The target is the stress responsive A/B barrel domain protein from Christensenella.

Target sequence: MVRHIILWNIREEIAGVERVRVKEAMKRELEGLRGKIDGLLELEVVTRPLPSCNADVMLKSVFTDAQALADYIVHPEHKRVGQEFVRPVVCNRMCMDYEE

Starting antibody Fv, with VH and VL each numbered sequentially: VH: EVKLHQSGAELVNPGASVKISCKAPGYNPVLNYIEWVKQRPGHGLEWIGEIDLNTGNTNYNEKFKDKATFTADTSSNTAYMQLSSLTSDDSAVYYCAKNGPRYWGQGTTVTVSS VL: DIELTQSPSSMYASLGERVTITCKASQDINKYVNWFQQKPGKSPKTLIYHADKLMDGVPSRFSGSGSGQDYSLIISSLEFEDMGIYYCLQNASLPFTFGGGTKLELK

Structure prediction before any mutation:
Amino acid sequence: MVRHIILWNIREEIAGVERVRVKEAMKRELEGLRGKIDGLLELEVVTRPLPSCNADVMLKSVFTDAQALADYIVHPEHKRVGQEFVRPVVCNRMCMDYEE
Amino acid sequence: EVKLHQSGAELVNPGASVKISCKAPGYNPVLNYIEWVKQRPGHGLEWIGEIDLNTGNTNYNEKFKDKATFTADTSSNTAYMQLSSLTSDDSAVYYCAKNGPRYWGQGTTVTVSS
Amino acid sequence: DIELTQSPSSMYASLGERVTITCKASQDINKYVNWFQQKPGKSPKTLIYHADKLMDGVPSRFSGSGSGQDYSLIISSLEFEDMGIYYCLQNASLPFTFGGGTKLELK
Repeated sequence: MVRHIILWNIREEIAGVERVRVKEAMKRELEGLRGKIDGLLELEVVTRPLPSCNADVMLKSVFTDAQALADYIVHPEHKRVGQEFVRPVVCNRMCMDYEE
Repeated sequence: EVKLHQSGAELVNPGASVKISCKAPGYNPVLNYIEWVKQRPGHGLEWIGEIDLNTGNTNYNEKFKDKATFTADTSSNTAYMQLSSLTSDDSAVYYCAKNGPRYWGQGTTVTVSS
Repeated sequence: DIELTQSPSSMYASLGERVTITCKASQDINKYVNWFQQKPGKSPKTLIYHADKLMDGVPSRFSGSGSGQDYSLIISSLEFEDMGIYYCLQNASLPFTFGGGTKLELK
């Protein structure tokens, strides 16, 4: 199995109640990919980090294998969600993929 | 730069209703709220409420929940605020605003004749 | 509701003078404050967001600072075009609320 972990910050021009709204939209739309993409086993978006954290949002996902992860990255639904709901509001992306 | 365009000034009778429009340029699938703000001389600025142009969801300031009604036309990215049962206290400049807000419309003056 | 107390309510200042306007919140707003300028008969123009971030096209003589409940707008060297009314706005929670305004007039 392959785990795919992403950490982001929310851009600084997004403030106040807006930050909660964009995080909720990211969670809804990214988690909505469940059941639409072959080989995607689990996907969760964490939006409420403890105050000690320097990241604002985390994606946690599990794939059957590395090919399933590669297919997910180019999948039209993943690209749409990324373009519309993620890239406009995030910065400082960090990625860790690993076998389990 | 985001430019919001509001409908023109209104002169209305007491007890009537008025509907103000606010056209926002651009589309944001993640964050597309329009804020409504009232400004009267001597009374400062008051947030009336907001509408999400994507979903139609609204949040009203409790003070205005029986005065203002928000609607939206998603296809034109336009918000509307209807003010009902107008009195002289409703004479003000009304602004729409966006993104926090950080961008403001030009304002719509409503004058309630007495 | 979060109350914003703005000081002073009005002031006179000379060209080139450093101007400081303050905004005190009734509770911690975690830097979720915007500052905007309004000239007579004109719509608001946002200068500062998130307490200390400058909007594009706003002159660098404007700056913001603060944390917790206490925030300031600073004009490092006053220009003629800076006359008008300045407001703070909190967007930490609904309802959004505004300071009472500070009228800045040239001596």

All structures and binding outcomes here are computed predictions, not experimental measurements.

VH Y33L + VL Y49F + VL N91F — predicted call: far worse than the starting design. Originally, VH Tyr33 lies against target Arg21, VL Tyr49 meets target Glu13, and VL Asn91 forms a backbone-to-backbone hydrogen bond with target Val17. The mutant cannot be placed reliably on the target, so its contacts are unknown, and no single edit can be blamed.

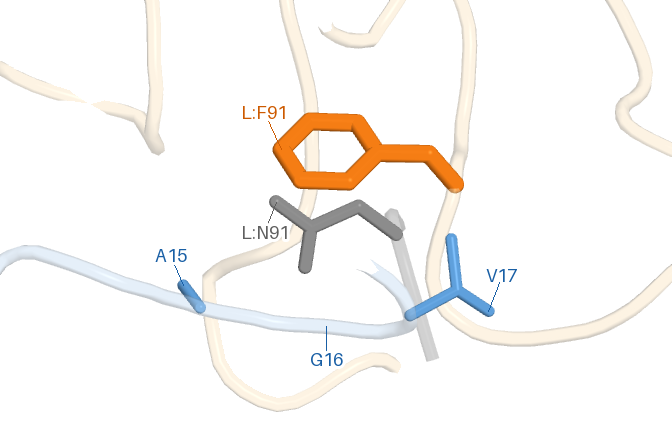
VL N91F beside target Ala15, Gly16 and Val17, with the old side chain gray, the new one orange and the target blue. Each close-up shows one of several predicted models, with close polar atoms joined by dashes; the text follows the consensus of the predictions, so the two can differ.

Computed for VH G100N: essentially unaltered binding. In CDR-H3, the glycine backbone hydrogen-bonds to target Glu18; asparagine instead rests against Glu18 and bonds to the backbone of target Ala15. VL His50 gains target Glu12, while VH Val30 loses target Val89 and VL Tyr49 loses target Glu13. These exchanges may cancel out, and the starting design remains the current lead.

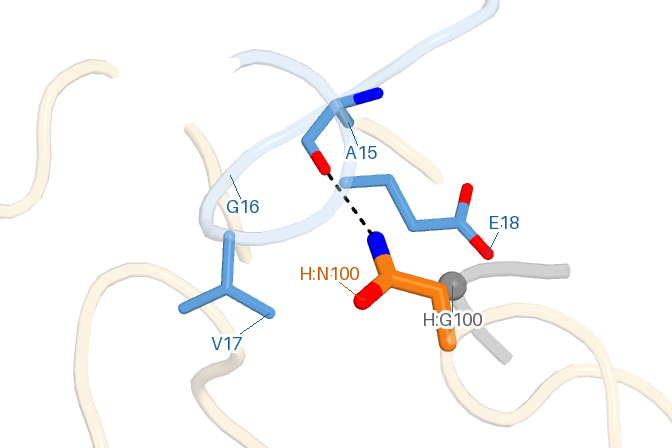
VH G100N with target Ala15 through Glu18.

For the binder carrying VL F96Y, predicted association is favored over the current lead. Either ring at this CDR-L3 position sits against target Val17. Elsewhere, VH Leu31 reaches target Ile14, and VL Tyr49 and His50 reach target Glu12. The added hydroxyl shows no hydrogen bond to the target, so it may help by adjusting how the loops sit. The edit is kept.

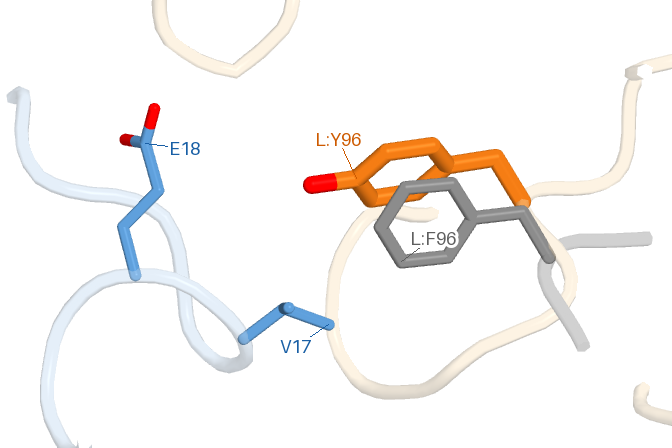
VL F96Y with target Val17 and Glu18.

Benchmarked against the current lead, VH Y33H + VL K53L + VL L94F ranks far lower for predicted binding. The edits shrink the VH ring lying on target Arg21, remove the VL Lys53 charge paired with target Glu12, and enlarge the VL side chain beside target Val17. Any could be costly, but no dependable bound structure emerges to distinguish them.

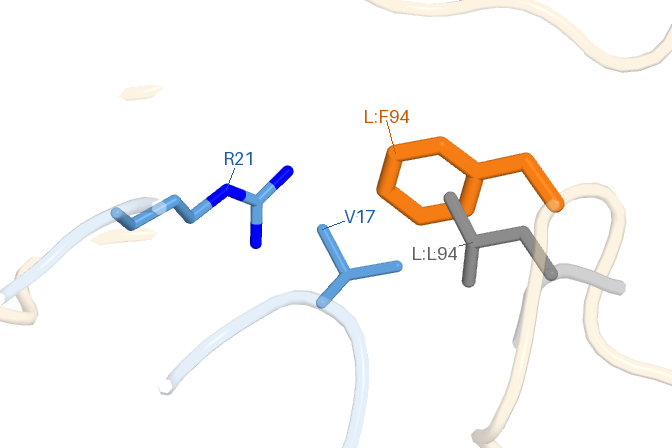
VL L94F with target Val17 and Arg21.

VL A92G — predicted call: no appreciable difference. Alanine and glycine alike only graze target Gly16 and Val17, suggesting that this CDR-L3 methyl group contributes little. Alanine stays.

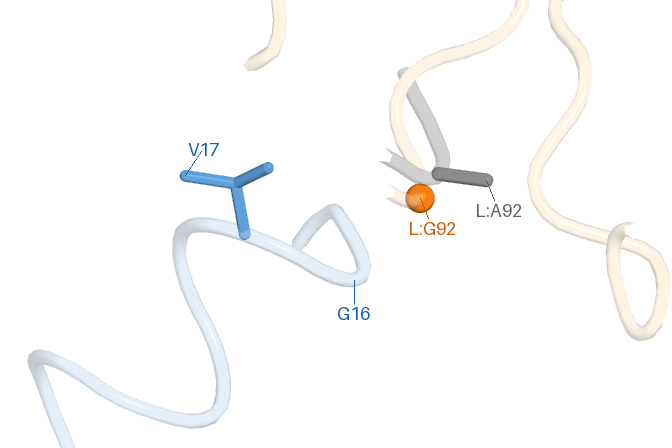
VL A92G with target Gly16 and Val17.

Computed for VH Y33R + VH G100K + VL Y32E: much weaker binding. In the current lead, VH Tyr33 contacts target Arg21, VH Gly100 bonds to target Glu18, and VL Tyr32 covers target Ala15, Gly16 and Arg19, hydrogen-bonding to the last. An arginine facing target Arg21 could be repelled, but the mutant's placement is too uncertain to show this, and the edits are not separated.

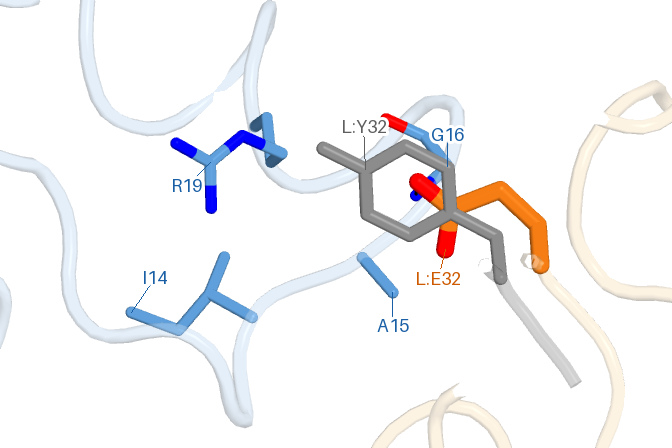
VL Y32E with target Ile14, Ala15, Gly16 and Arg19.

With VH N99L, modelled association is favored over the current lead. This CDR-H3 residue only brushes target Glu18 before and after, and the contacts do not explain the gain. A nonpolar side chain might suit the base of the loop better than an amide. The edit is carried forward alongside VL F96Y.

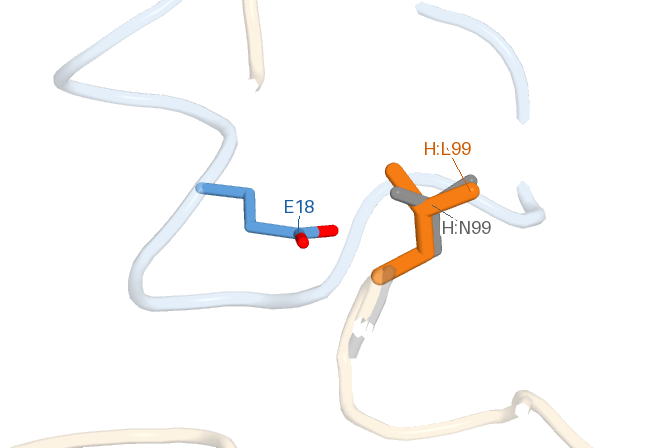
VH N99L with target Glu18.

Against the current lead, VH N32P ranks lower for predicted binding. Neither residue at this CDR-H1 position engages the target steadily. However, hydrogen bonds from the VH Gly100 backbone to target Glu18 and the VL Asn91 backbone to target Gly16 disappear, and VH Glu35 approaches the similarly charged target Glu18. Proline may reshape the loop at a cost that a new contact between VH Val30 and target Val89 does not repay here.

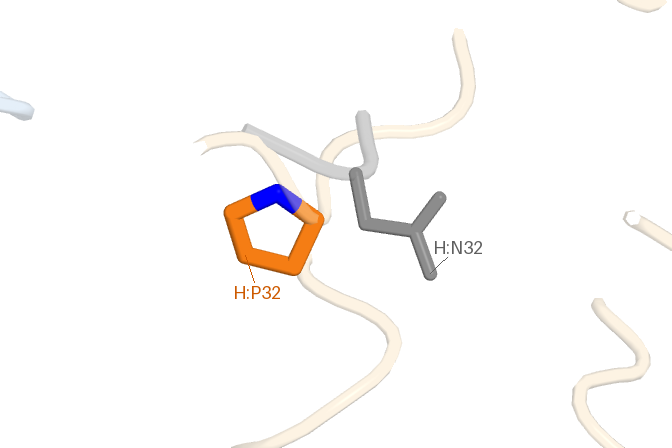
VH N32P, with no target residue near enough to draw.

VH R102L + VL K31E + VL A92G — predicted call: worse. VH Leu102 touches target Glu13 as arginine did, though without a complementary charge, and both VL positions remain peripheral. VH Leu31 trades target Glu18 for Val89, and VL His50 gains a hydrogen bond to target Glu12. Meanwhile, bonds from VH Gly100 to target Glu18 and VL Tyr32 to target Arg19 vanish, and VH Glu35 nears target Glu18. VL A92G was neutral alone, but the cause is not isolated.

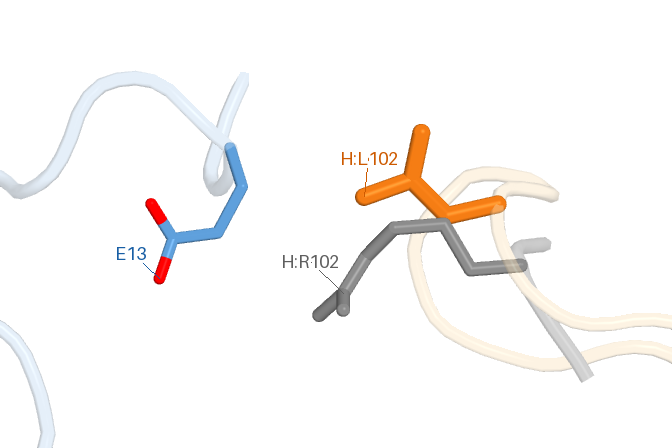
VH R102L with target Glu13.

Computed for VH E50Y: much weaker binding. VH Glu50 in CDR-H2 forms a salt bridge with target Arg21, whereas neutral tyrosine merely leans on it. VH Glu35 takes up the bridge, but VH Arg102 leaves target Glu13, and VL Asn91 loses target Ala15 and Gly16. The location of the acidic partner therefore seems to matter, perhaps by setting the target's orientation.

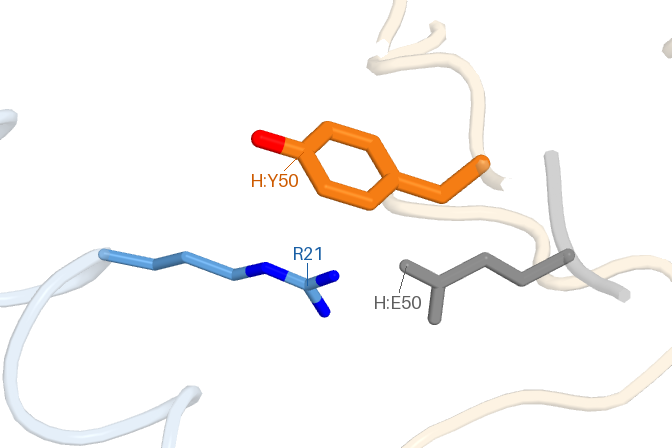
VH E50Y with target Arg21.

For the binder carrying VH N28S + VH N32P + VH R102L, predicted association is favored over the current lead. VH positions 28 and 32 hold no stable target contact before or after, and VH Leu102 stays on target Glu13. VH Tyr27 now meets target Glu84, and VH Val30 reaches target Pro88 and Val89. This broader CDR-H1 contact may outweigh VH Leu31 and Gly100 losing their hold on target Glu18, and VL Tyr32 its bond to target Arg19. VH N32P and R102L each appeared in less favorable mutants, so the benefit could come from N28S or from the combination. All three are kept.

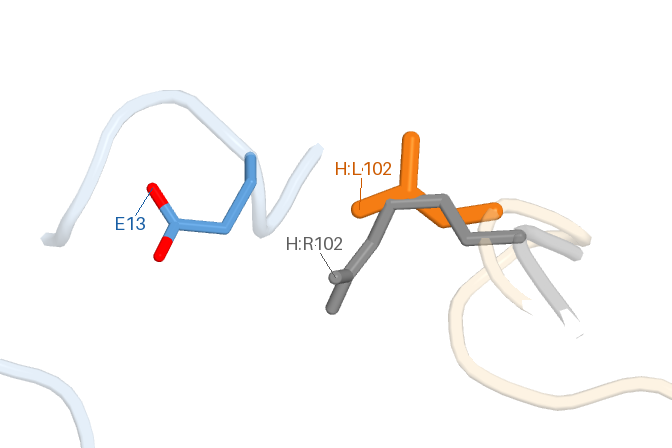
VH R102L beside target Glu13.

Compared with the updated lead, VH G100D ranks far lower for predicted binding. Glycine now only skims target Glu18. Aspartate presses against target Glu13, Ile14 and Glu18 and bonds to the target Ala15 backbone, while VH Leu99 loses target Ile14 and VH Leu102 loses target Glu13. Similarly sized asparagine was tolerated in the starting design, so repulsion from target Glu18 is a likelier cause than bulk alone.

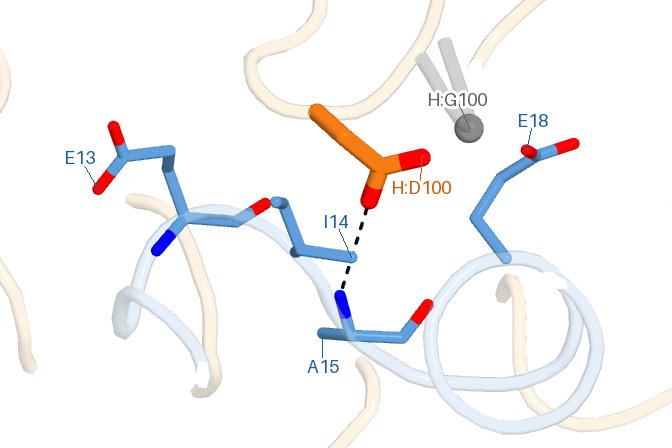
VH G100D with target Glu13, Ile14, Ala15 and Glu18, the old binder superposed on the new pose.

VL S93E — predicted call: about the same. Both side chains make only glancing contact with target Val17, so this part of CDR-L3 appears peripheral enough to accept a charge. The edit is not adopted.

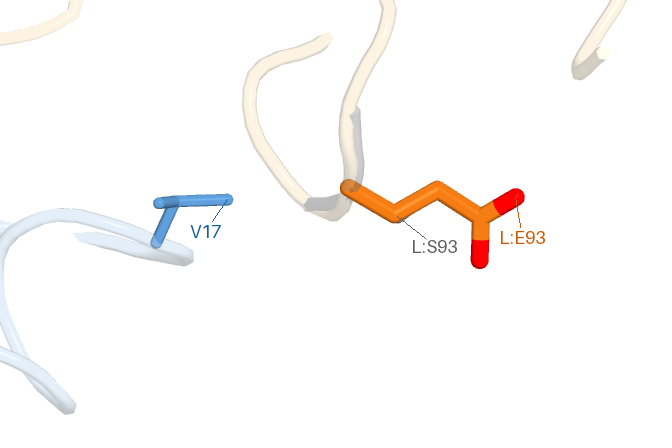
VL S93E with target Val17.

Computed for VH V30L: much weaker binding. Valine nestles among target Val22, Glu84, Phe85, Pro88 and Val89, a largely nonpolar patch; leucine retains only Phe85 and Val89. VH Tyr27 and Pro29 also lose target Glu84, and VH Leu31 loses target Val89. The longer side chain probably fits poorly and displaces its CDR-H1 neighbors.

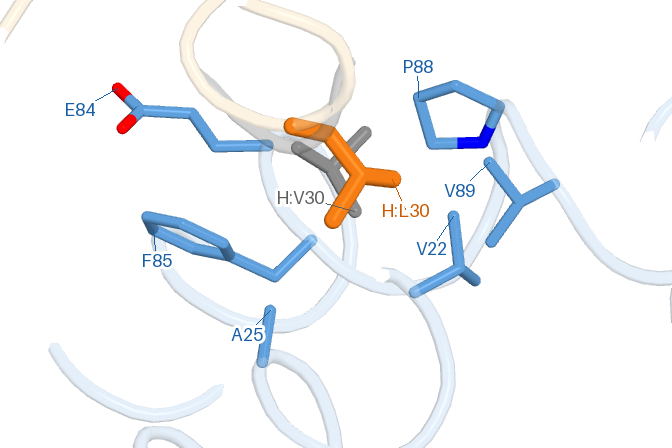
VH V30L with target Val22, Ala25, Glu84, Phe85, Pro88 and Val89.

With VH V30E, modelled association is disfavored relative to the current lead. Glutamate keeps target Pro88 and Val89 but gives up Val22, Glu84 and Phe85, consistent with a carboxylate being ill suited to this patch. The penalty is smaller than for leucine, possibly because neighboring contacts survive and VH Glu50 no longer lies close to target Glu18.

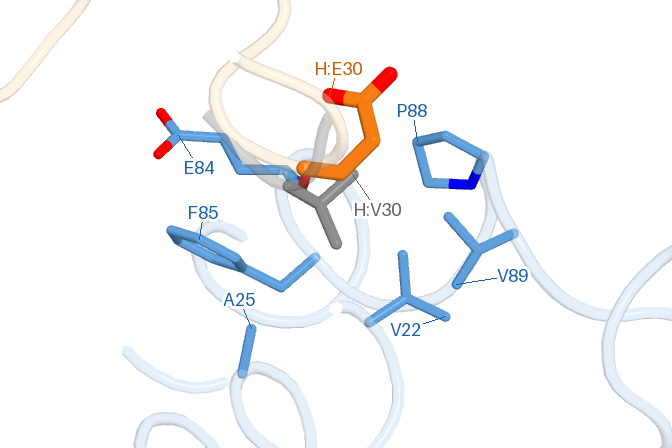
VH V30E with target Val22, Ala25, Glu84, Phe85, Pro88 and Val89.

Benchmarked against the current lead, VH Y27H + VH N59D + VH L102A ranks far lower for predicted binding. Each edited VH position disengages: 27 from target Glu84, 59 from a light touch on target Arg21, and 102 from target Glu13. VH Pro101 picks up target Glu13, but VH Leu99 loses target Ile14 and VL Lys53 loses target Glu12. Smaller side chains may leave too little contact surface, although the individual effects are unresolved.

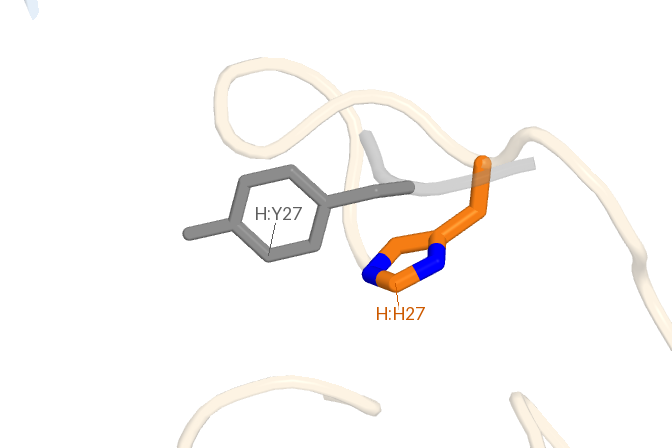
VH Y27H, the old binder superposed on the new pose, with no target residue near enough to draw.

VH P29D — predicted call: far worse. Proline rests against Glu84 and Phe85 in a target helix. Aspartate forfeits that packing and puts a negative charge near target Glu84, which VH Tyr27 also releases. Repulsion and the loss of a rigid nonpolar ring plausibly both contribute.

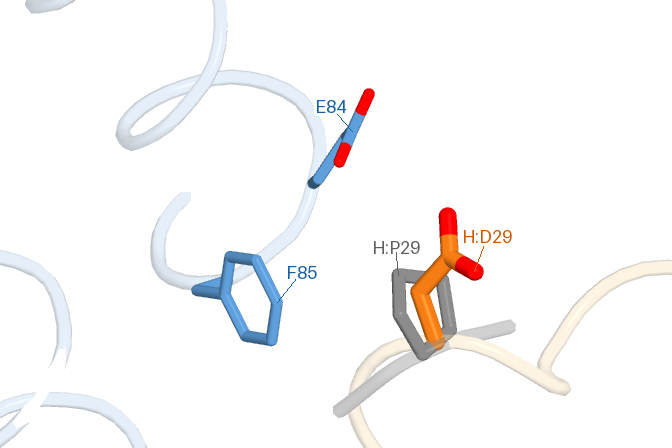
VH P29D with target Glu84 and Phe85.

The best design overall carries VH N28S + VH N32P + VH N99L + VH R102L + VL F96Y. It is predicted to bind far better than the starting Fv, and its interface is modelled with confidence.

Final sequence: VH: EVKLHQSGAELVNPGASVKISCKAPGYSPVLPYIEWVKQRPGHGLEWIGEIDLNTGNTNYNEKFKDKATFTADTSSNTAYMQLSSLTSDDSAVYYCAKLGPLYWGQGTTVTVSS VL: DIELTQSPSSMYASLGERVTITCKASQDINKYVNWFQQKPGKSPKTLIYHADKLMDGVPSRFSGSGSGQDYSLIISSLEFEDMGIYYCLQNASLPYTFGGGTKLELK

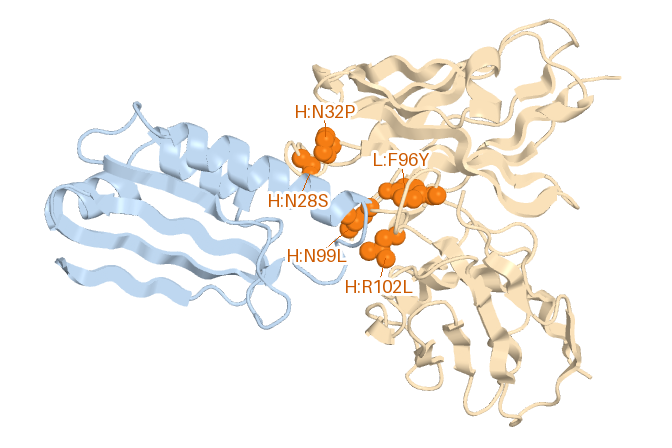
The whole final complex, with the target pale blue, the binder pale orange and side chains that differ from the start as orange spheres.

The predictions favor compact nonpolar residues on the patch around target Val22, Phe85 and Val89: VH Pro29 and Val30, flanked by VH Tyr27 and Leu31. At target Arg21, they favor an acid at VH 50, with VH Tyr33 alongside, although that ring is only ever replaced together with other residues. Along target Glu12 to Glu18, the preferred design places VH Leu99 on Ile14 and Glu18, VH Leu102 on Glu13, VL Tyr32 on Ala15 and Gly16, and VL Tyr49, His50 and Lys53 around Glu12. Target Val17 is held by VL Leu94, the VL Asn91 backbone and VL 96, where tyrosine is preferred to phenylalanine.

VH 100 accepts neutral glycine or asparagine, and VL 92 and 93 tolerate the single edits tried. The predictions argue against acids at VH 29, 30 or 100, a longer side chain at VH 30, and giving up the salt bridge from VH Glu50.